Client: This site asks a binder to solve two chemical problems at once. It has a greasy, aromatic patch rich in tryptophan, and beside it a positively charged stretch with arginine and lysine. Oily side chains suit the first and acids suit the second, but they have to share a small surface. The target is exodeoxyribonuclease X from Alicyclobacillus, and the binder is a nanobody.

Target sequence: MRIQDTRFVVLDTETTGLDPTIHRIVDISLVEVSKNGIRPLYQTLVNPQQTIPPEASEVHHITNRQVKDKPTWKEVWPTILTHIQDAVRVAHNAKFDRSFLPETHRPWICS

Starting binder sequence: QVQLVESVGGLVQPGDSLRLSCAASGPTAGLYSIAWFRQVPGKEREFVSHISVDGTANYADSVEGRFTISRDSAKRTVYLQMNTLAPEDTAAYYCAALPFGGFGYGEEDAYDSWGQGTLVTVSS

Predicted starting complex, target first:
């Protein structure tokens, strides 16, 4: 096996609130981080299948009308997978913070 | 896309312990958080426990202190250690997978994939 490319992908989400037990995603952005810089991979609004409270909309400016006709998280997930399944490291809501790594990614392979 | 297989449950006595496992397979299985739900016949499924991709565990109030969820990432397997079992813990236990970054882990309609379930019976 050859060591070829190391991909680090950062996921950034906006949600209907701060309680992960009950709140849902309304926006997802993916960026690739590499020695060549930062490259946007994918972005979409997401239908959370629940009302976005005004408090959340005030922060991220996403409204119920904007998301009502968008795909759900389950419908978006296959596309997300195409971007992250071969990534060495995947981080969530970290925005260049490399301290949070999912247990499922492999260690960095630096060139 | 992830396939989930629960271990065989069992019949136990009150006060006994039992360990369930949930083996996750598929090339992206490690990108899912895993939960356990349970269902008593005639009732809705209820949340039991959840372990995130980063290893953070959460529990329903009814099981906190008695049940422990853990993960062996190398084996792609999640365990539910159930201690001090009581007759009210009798149920079909299901593991379920939630895509990484997804919220709503306490609600069954958030989950993408489900195991077929395994019966745990605590004699009365």

Consultant: Numbering simply runs along each chain. Everything here, structures and verdicts alike, comes from computed predictions of the interface, not from measured affinities. In the starting model, the binder's first loop puts Leu31 and Tyr32 against the target's Trp77. Its long third loop, residues 99 to 111, does most of the work: Pro99 and Phe100 cover the aromatic patch, Phe103 to Gly106 run along the target's Pro20 to Ile25, and Asp109 forms a salt bridge with the target's Arg24. That design is the first baseline.

Client: True or false: Y111A, near the end of the third loop, strengthens binding to the target.

Consultant: False; binding is predicted to get weaker. Tyr111 makes a backbone hydrogen bond to the target's Lys74, and Ala111 keeps it. The listed contacts therefore don't explain the loss. The baseline stays.

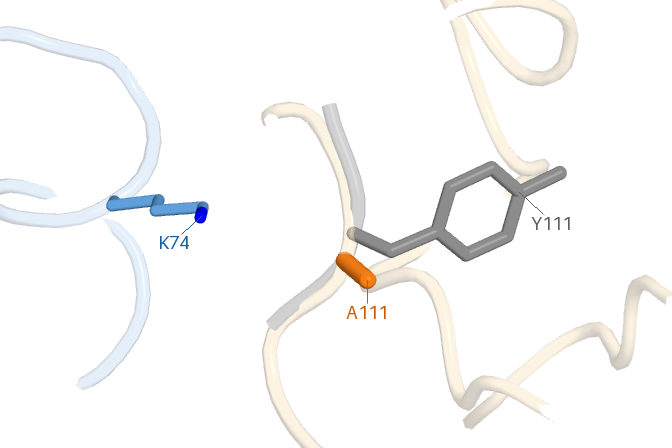
With the old side chain in gray, the new one in orange and the target in blue, Y111A is shown beside the target's Lys74. The close-ups each come from a single predicted structure, whose polar contacts are dashed; the text goes by what most predictions agree on, which may be fewer bonds.

Client: Imagine a version that differs from the baseline only by G104N. How would its affinity compare?

Consultant: Much lower, by prediction. Gly104 pairs backbone to backbone with the target's Pro20 and His23. With Asn104 the model no longer settles on a reliable placement, so no new contacts can be read. A likely reason is size: glycine has no side chain to get in the way of so close an approach. The baseline is unchanged.

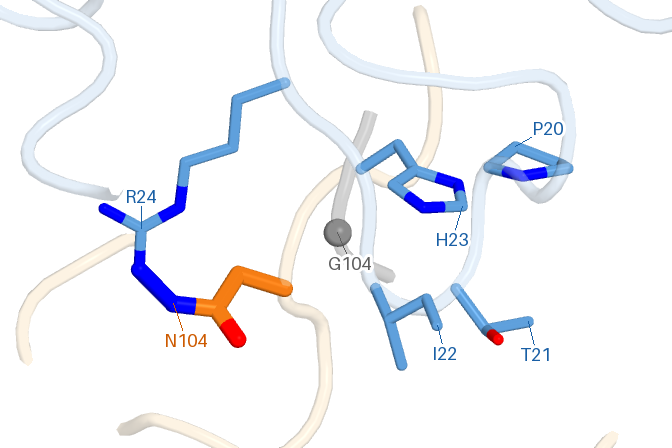
G104N is shown against the target's Pro20, Thr21, Ile22, His23 and Arg24.

Client: How's binding affected by Y32W, P99K, F100H and G102K together?

Consultant: Very negatively, according to the model. In the baseline, Tyr32 packs on the target's Trp77 and hydrogen-bonds to it, Pro99 packs on Trp73 and Trp77, and Phe100 reaches Leu11, Trp77, His92 and Pro102. Gly102 has no steady contact. None of the four replacements has a dependable placement. Two added lysines probably suit a greasy patch with Lys74 and Arg24 nearby poorly, but the swaps can't be judged separately. The baseline stands.

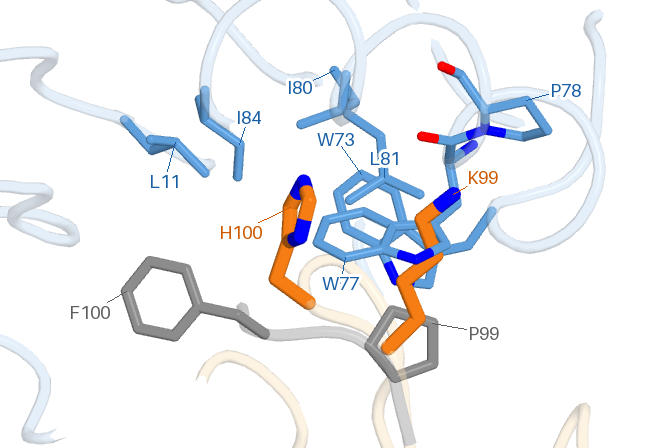
F100H and P99K, laid onto the earlier design's pose, are shown near the target's Leu11, Trp73, Trp77 and Leu81.

Client: True or false: Y105N strengthens binding.

Consultant: False; the predicted loss is large. Tyr105 packs on the target's Pro20 and Thr21, pairs with both through its backbone, and adds a hydrogen bond to Thr21. The model finds no trustworthy pose with Asn105. The small polar side chain probably can't replace the broad aromatic ring. The baseline stays.

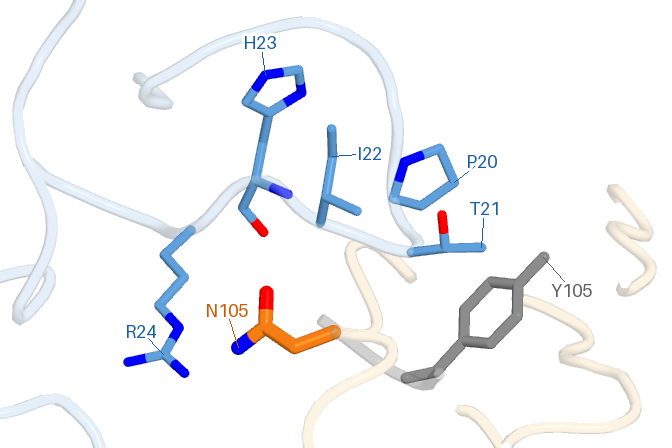
Y105N is shown against the target's Pro20, Thr21, Ile22, His23 and Arg24.

Client: Imagine the baseline with Y105M as its only change. Higher or lower affinity?

Consultant: Lower, by prediction, though the drop is less severe than with asparagine. Met105 still packs on the target's Pro20 and Thr21 and keeps the backbone pairing with Pro20. The hydrogen bonding to Thr21 is gone. Methionine is oily enough to pack, but it has no hydroxyl, which may be part of the cost. The baseline holds.

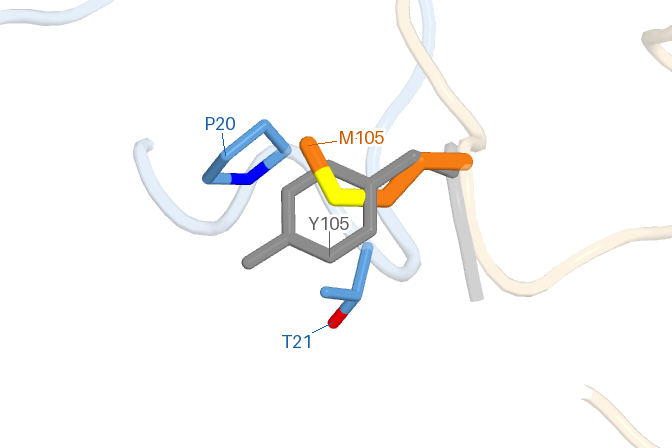
Y105M is shown beside the target's Pro20 and Thr21.

Client: How's binding affected by L31F, G101L, G102A and A110S in one variant?

Consultant: It isn't, really; the prediction is about level. Phe31 keeps Leu31's packing on the target's Trp77, Leu81 and Ile84 and adds Gln85. Leu101 and Ala102, where the glycines had no steady contact, now reach Leu11 and His92, and Trp73, respectively. Ser110 gains a hydrogen bond to Arg24. Why these extra contacts bring no predicted gain isn't clear from the model. The baseline is kept.

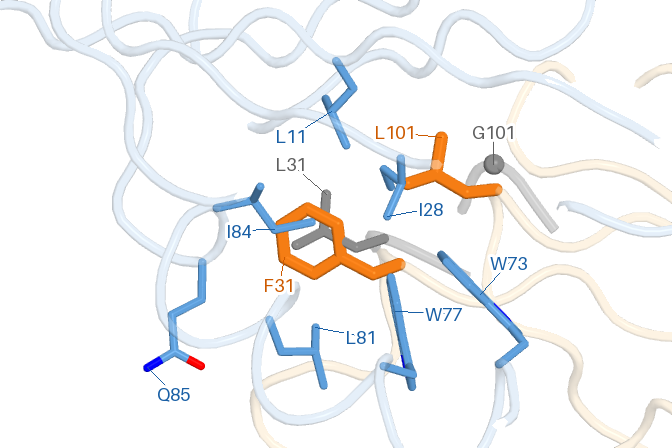
L31F and G101L are shown near the target's Leu11, Trp73, Trp77, Leu81, Ile84 and Gln85.

Client: True or false: Y111E improves binding.

Consultant: False; binding is predicted to be far weaker. Tyr111's backbone hydrogen bond to the target's Lys74 can't be confirmed with Glu111, because the pose becomes unreliable. An acid near a lysine sounds attractive, yet the prediction gives no sign of a benefit, and the contacts don't say why. The baseline remains.

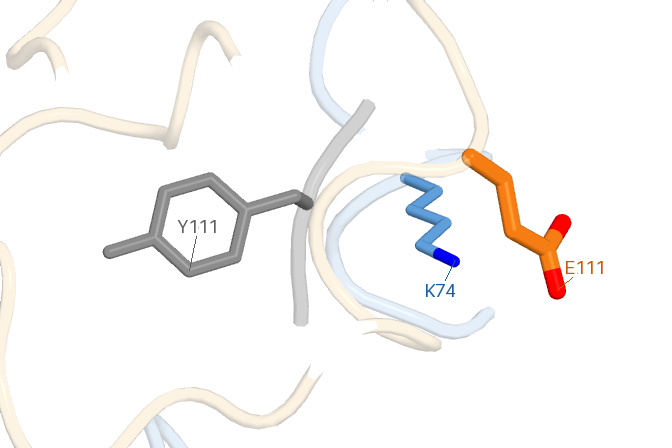
Y111E, laid onto the earlier design's pose, is shown beside the target's Lys74.

Client: Imagine the baseline with only F103V. How does it compare?

Consultant: Its predicted affinity is lower. Phe103 packs on the target's Thr15, Arg24 and Ile25. Val103 keeps the last two and touches His23, but loses Thr15. Valine is smaller and has no aromatic ring, so it probably covers less of this surface. No change of baseline.

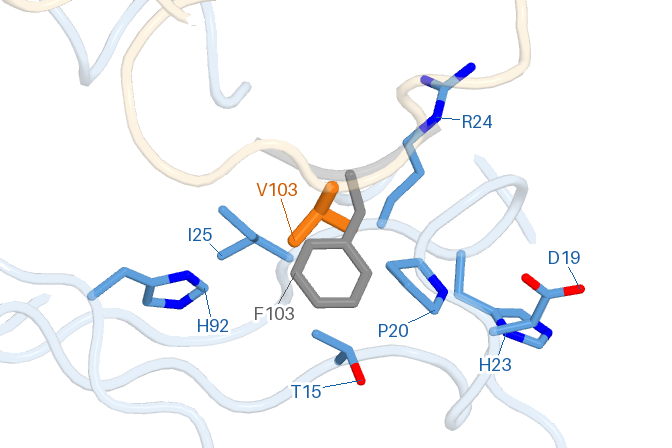
F103V is shown against the target's Thr15, Pro20, His23, Arg24 and Ile25.

Client: How's binding affected by L31F, V53I, F100I and G104R?

Consultant: Negatively, the model says. Phe31 again adds the target's Gln85, and Ile53 still packs on Pro102, as Val53 did. Ile100 keeps Trp77 and Pro102 but gives up Leu11 and His92. Arg104 loses Gly104's backbone pairing with Pro20 and His23 and sits close to the target's Arg24. That like-charge clash is a plausible cost, though four swaps came together. The baseline stays.

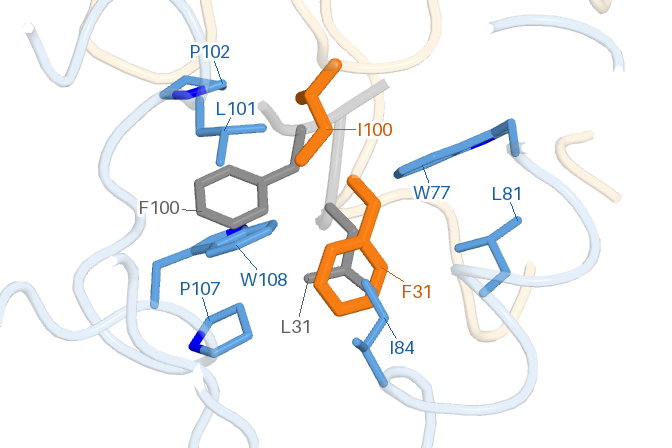
F100I and L31F are shown near the target's Trp77, Leu81, Ile84, Pro102 and Trp108.

Client: True or false: F100E, E107Q, A110Y and Y111A together strengthen binding.

Consultant: True; binding is predicted to improve. Glu100 keeps packing on the target's Trp77 and His92 but drops Leu11 and Pro102. Gln107 still packs on Ile22 and adds a hydrogen bond to Arg24. Tyr110 packs on Arg24 and Trp73, where Ala110 made only marginal contact, and Ala111 keeps the backbone bond to Lys74. The pose also shifts, with Phe103 now reaching Leu18 and Asp19. Better polar matching to Arg24 may help, but no single swap can take the credit. This variant becomes the baseline.

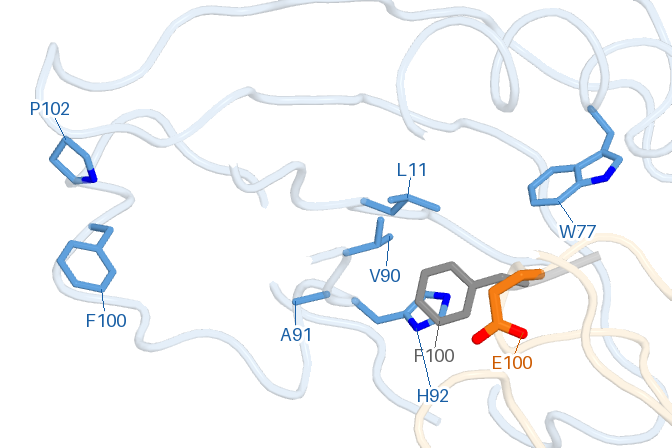
F100E is shown near the target's Leu11, Trp77, His92 and Pro102.

Client: Imagine that new baseline with T28F, L31Y, D109N and Y110E. How would its affinity compare?

Consultant: Much lower, by prediction. Phe28 adds the target's Gln85 to Thr28's contact with Leu81. Tyr31 adds Ile84 and a side-chain hydrogen bond to the backbone of Gln85. Glu110 exchanges Tyr110's packing on Trp73 for a salt bridge with Arg24, while Asn109 has only a hydrogen bond where Asp109 had a salt bridge to that arginine. Losing Asp109's charge may hurt, but the bundle hides which swap matters. The baseline stays.

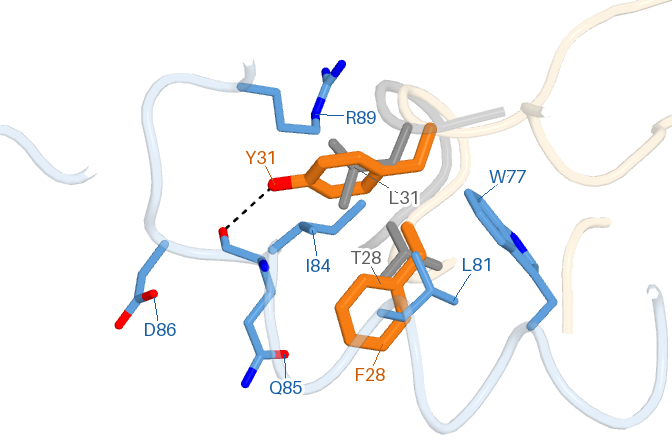
L31Y and T28F are shown near the target's Trp77, Leu81, Ile84 and Gln85.

Client: How's binding affected by D54P, G101F and Y110A?

Consultant: Positively, by prediction. Phe101 packs on the target's Leu11, Trp77 and Trp108, where Gly101 made only glancing contact. Pro54, in the second loop, gives up Asp54's salt bridge with Lys95 and packs on Trp108. Ala110 loses Tyr110's packing on Arg24 and Trp73. The pose shifts again, and Asp109's backbone now bonds to Lys74. A large aromatic side chain suits a greasy patch, so Phe101 is a reasonable candidate for the gain, though not an isolated one. All three swaps carry forward in the new baseline.

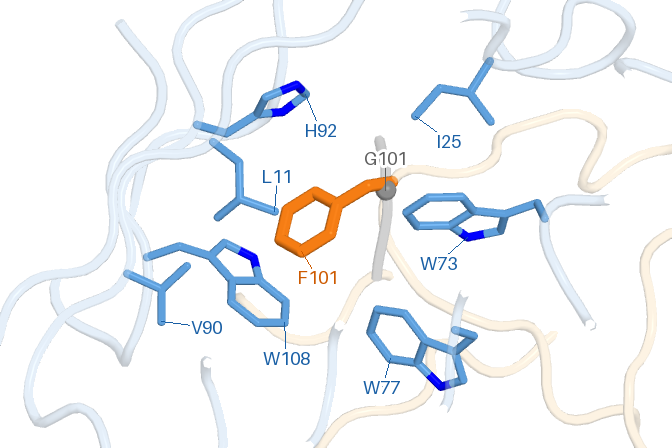
G101F is shown against the target's Leu11, Trp73, Trp77 and Trp108.

Client: True or false: Q107E, which restores the original glutamate, strengthens binding.

Consultant: False; binding is predicted to weaken. Glu107 gains a salt bridge with the target's Arg24, but Gln107's packing on Ile22 disappears. Nearby, Phe103 lets go of Thr15 and Pro20 and leans on Trp73 and Lys74 instead. The added charge apparently doesn't repay the disturbed packing. The baseline keeps Gln107.

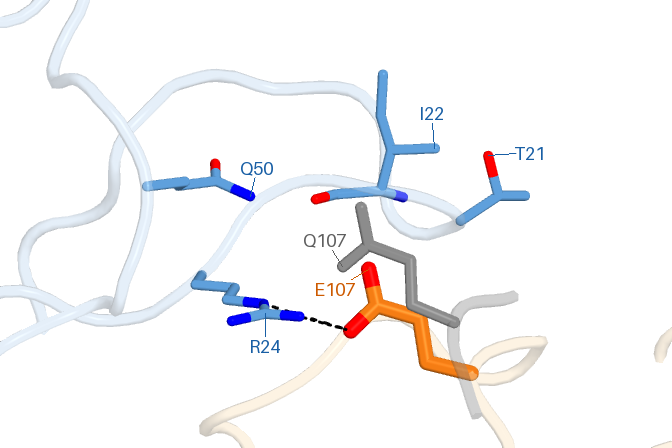
Q107E is shown near the target's Thr21, Ile22 and Arg24.

Client: Imagine the baseline with F101I, Y105F and D112E. Higher or lower affinity?

Consultant: Far lower, by prediction. Ile101 still packs on the target's Leu11 and gains Ile25 and Trp73, but loses Trp77 and Trp108. Phe105 keeps Tyr105's listed contacts with Pro20 and Thr21, and residue 112 is marginal either way. The pose moves, and Pro54 comes off Trp108. Losing the aromatic ring at 101 may contribute, but the swaps aren't separated. The baseline stands.

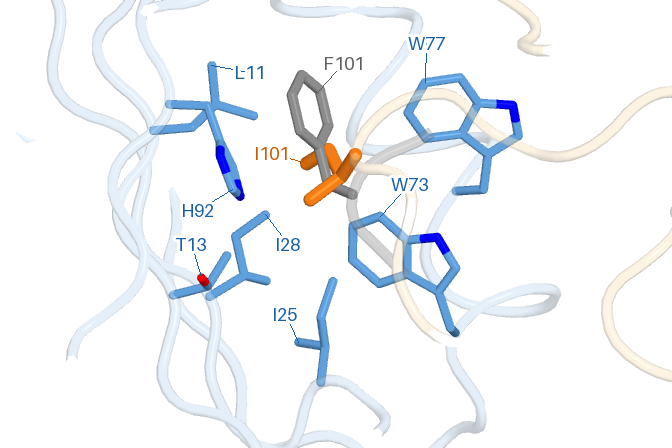
F101I is shown against the target's Leu11, Ile25, Trp73 and Trp77.

Client: How's binding affected by V53W, P99D, Q107D and A111E?

Consultant: Very negatively, in the model. Trp53 finds no steady contact, whereas Val53 packs on the target's Trp108, and Pro54 loses that tryptophan too. Asp99 adds a hydrogen bond to Trp73 while still packing on Trp73 and Trp77. Asp107 trades Gln107's packing on Ile22 and hydrogen bond to Arg24 for a salt bridge with Arg24. Glu111 keeps the backbone bond to Lys74. Trp53 may simply be too bulky, but four swaps blur the cause. The baseline stays.

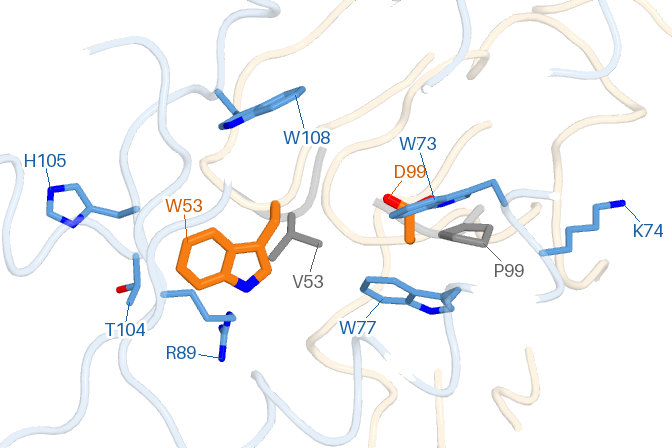
P99D and V53W are shown near the target's Trp73, Lys74, Trp77 and Trp108.

Client: True or false: T56N, Y105N and D112E strengthen binding.

Consultant: False; the prediction is weaker binding. Asn105 keeps Tyr105's packing on the target's Pro20 and Thr21 and the backbone pairing with Pro20, and its side chain adds a hydrogen bond to Pro20's backbone. Residue 56 has no steady contact before or after, and 112 stays marginal. Asparagine's smaller, non-aromatic side chain may be the weakness, though the contact list alone doesn't show it. The baseline is kept.

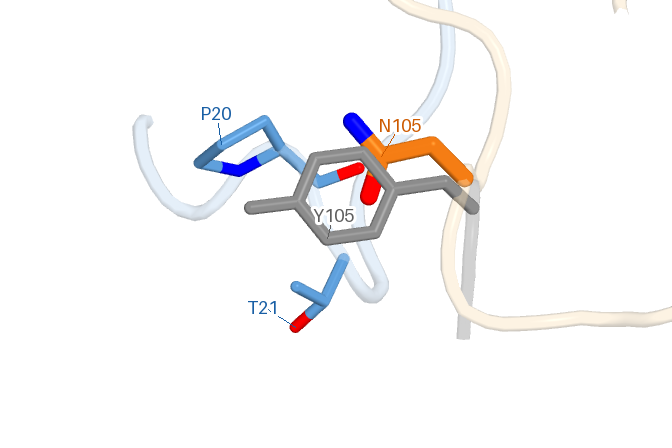
Y105N, in the later baseline, is shown beside the target's Pro20 and Thr21.

Client: Imagine the baseline with P99S alone. How does its affinity compare?

Consultant: Higher, by prediction. Pro99 packs on the target's Trp73 and Trp77. Ser99 keeps Trp77 and replaces the packing on Trp73 with a hydrogen bond. The pose shifts, bringing Leu31 onto Trp77 and Ile84 and Glu100 onto Arg24. Serine's small polar side chain may suit this edge of the patch better. This becomes the baseline.

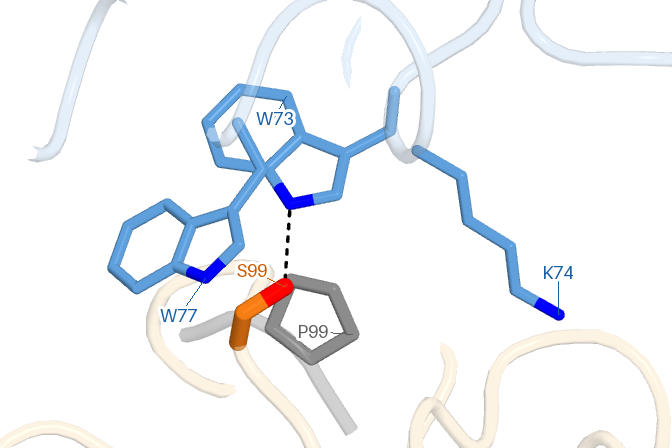
P99S is shown near the target's Trp73, Lys74 and Trp77.

Client: Which design is best overall, then?

Consultant: This last one, predicted to be far better than the starting binder. It carries D54P, P99S, F100E, G101F, E107Q and Y111A.

Final binder sequence: QVQLVESVGGLVQPGDSLRLSCAASGPTAGLYSIAWFRQVPGKEREFVSHISVPGTANYADSVEGRFTISRDSAKRTVYLQMNTLAPEDTAAYYCAALSEFGFGYGQEDAADSWGQGTLVTVSS

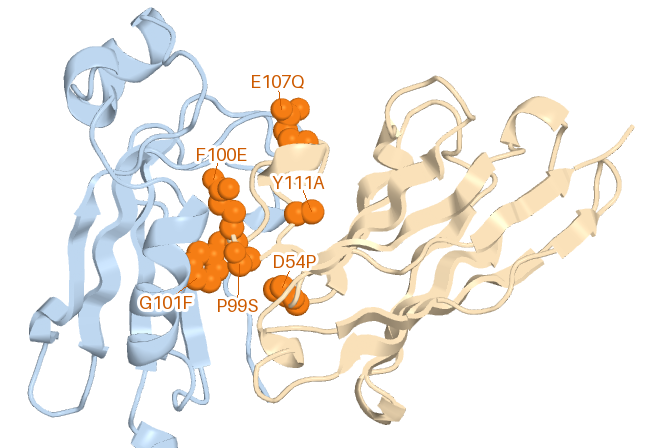
The whole final complex has the target in pale blue and the binder in pale orange, with side chains that differ from the start as orange spheres.

Client: What does this target want from a binder?

Consultant: The predictions favor a third loop that serves both halves of the site. For the greasy half, position 101 seems to want a large aromatic: in the final model, Phe101 packs on the target's Leu11, Trp73, Trp77 and Trp108. Its support comes only from bundled swaps. Leu31, Val53 and Pro54 add oily contacts around the edge, and bulkier replacements at 31 and 53 never came with a predicted gain.

For the charged half, Asp109 and Glu100 both form salt bridges with the target's Arg24 in the final model. Glu100 arrived in a bundle, so its own share is unknown. More acid isn't automatically better: Gln107 is favored over glutamate in a direct comparison, and Y111E alone is predicted to be very damaging.

Along the target's Pro20 to Ile25, keep Phe103, Gly104 and Tyr105. Valine at 103, asparagine at 104, and methionine or asparagine at 105 all look worse as single swaps. At 99, a small polar serine beats proline when tested alone. Position 111 is less settled: alanine looks worse alone in the starting design, yet it belongs to a bundle predicted to help.

What to avoid is a side chain at 104, a positive charge facing Arg24, and the loss of the aromatic rings at 103 and 105. Nor should contacts simply be counted, since several variants here gain some and are still predicted to bind no better.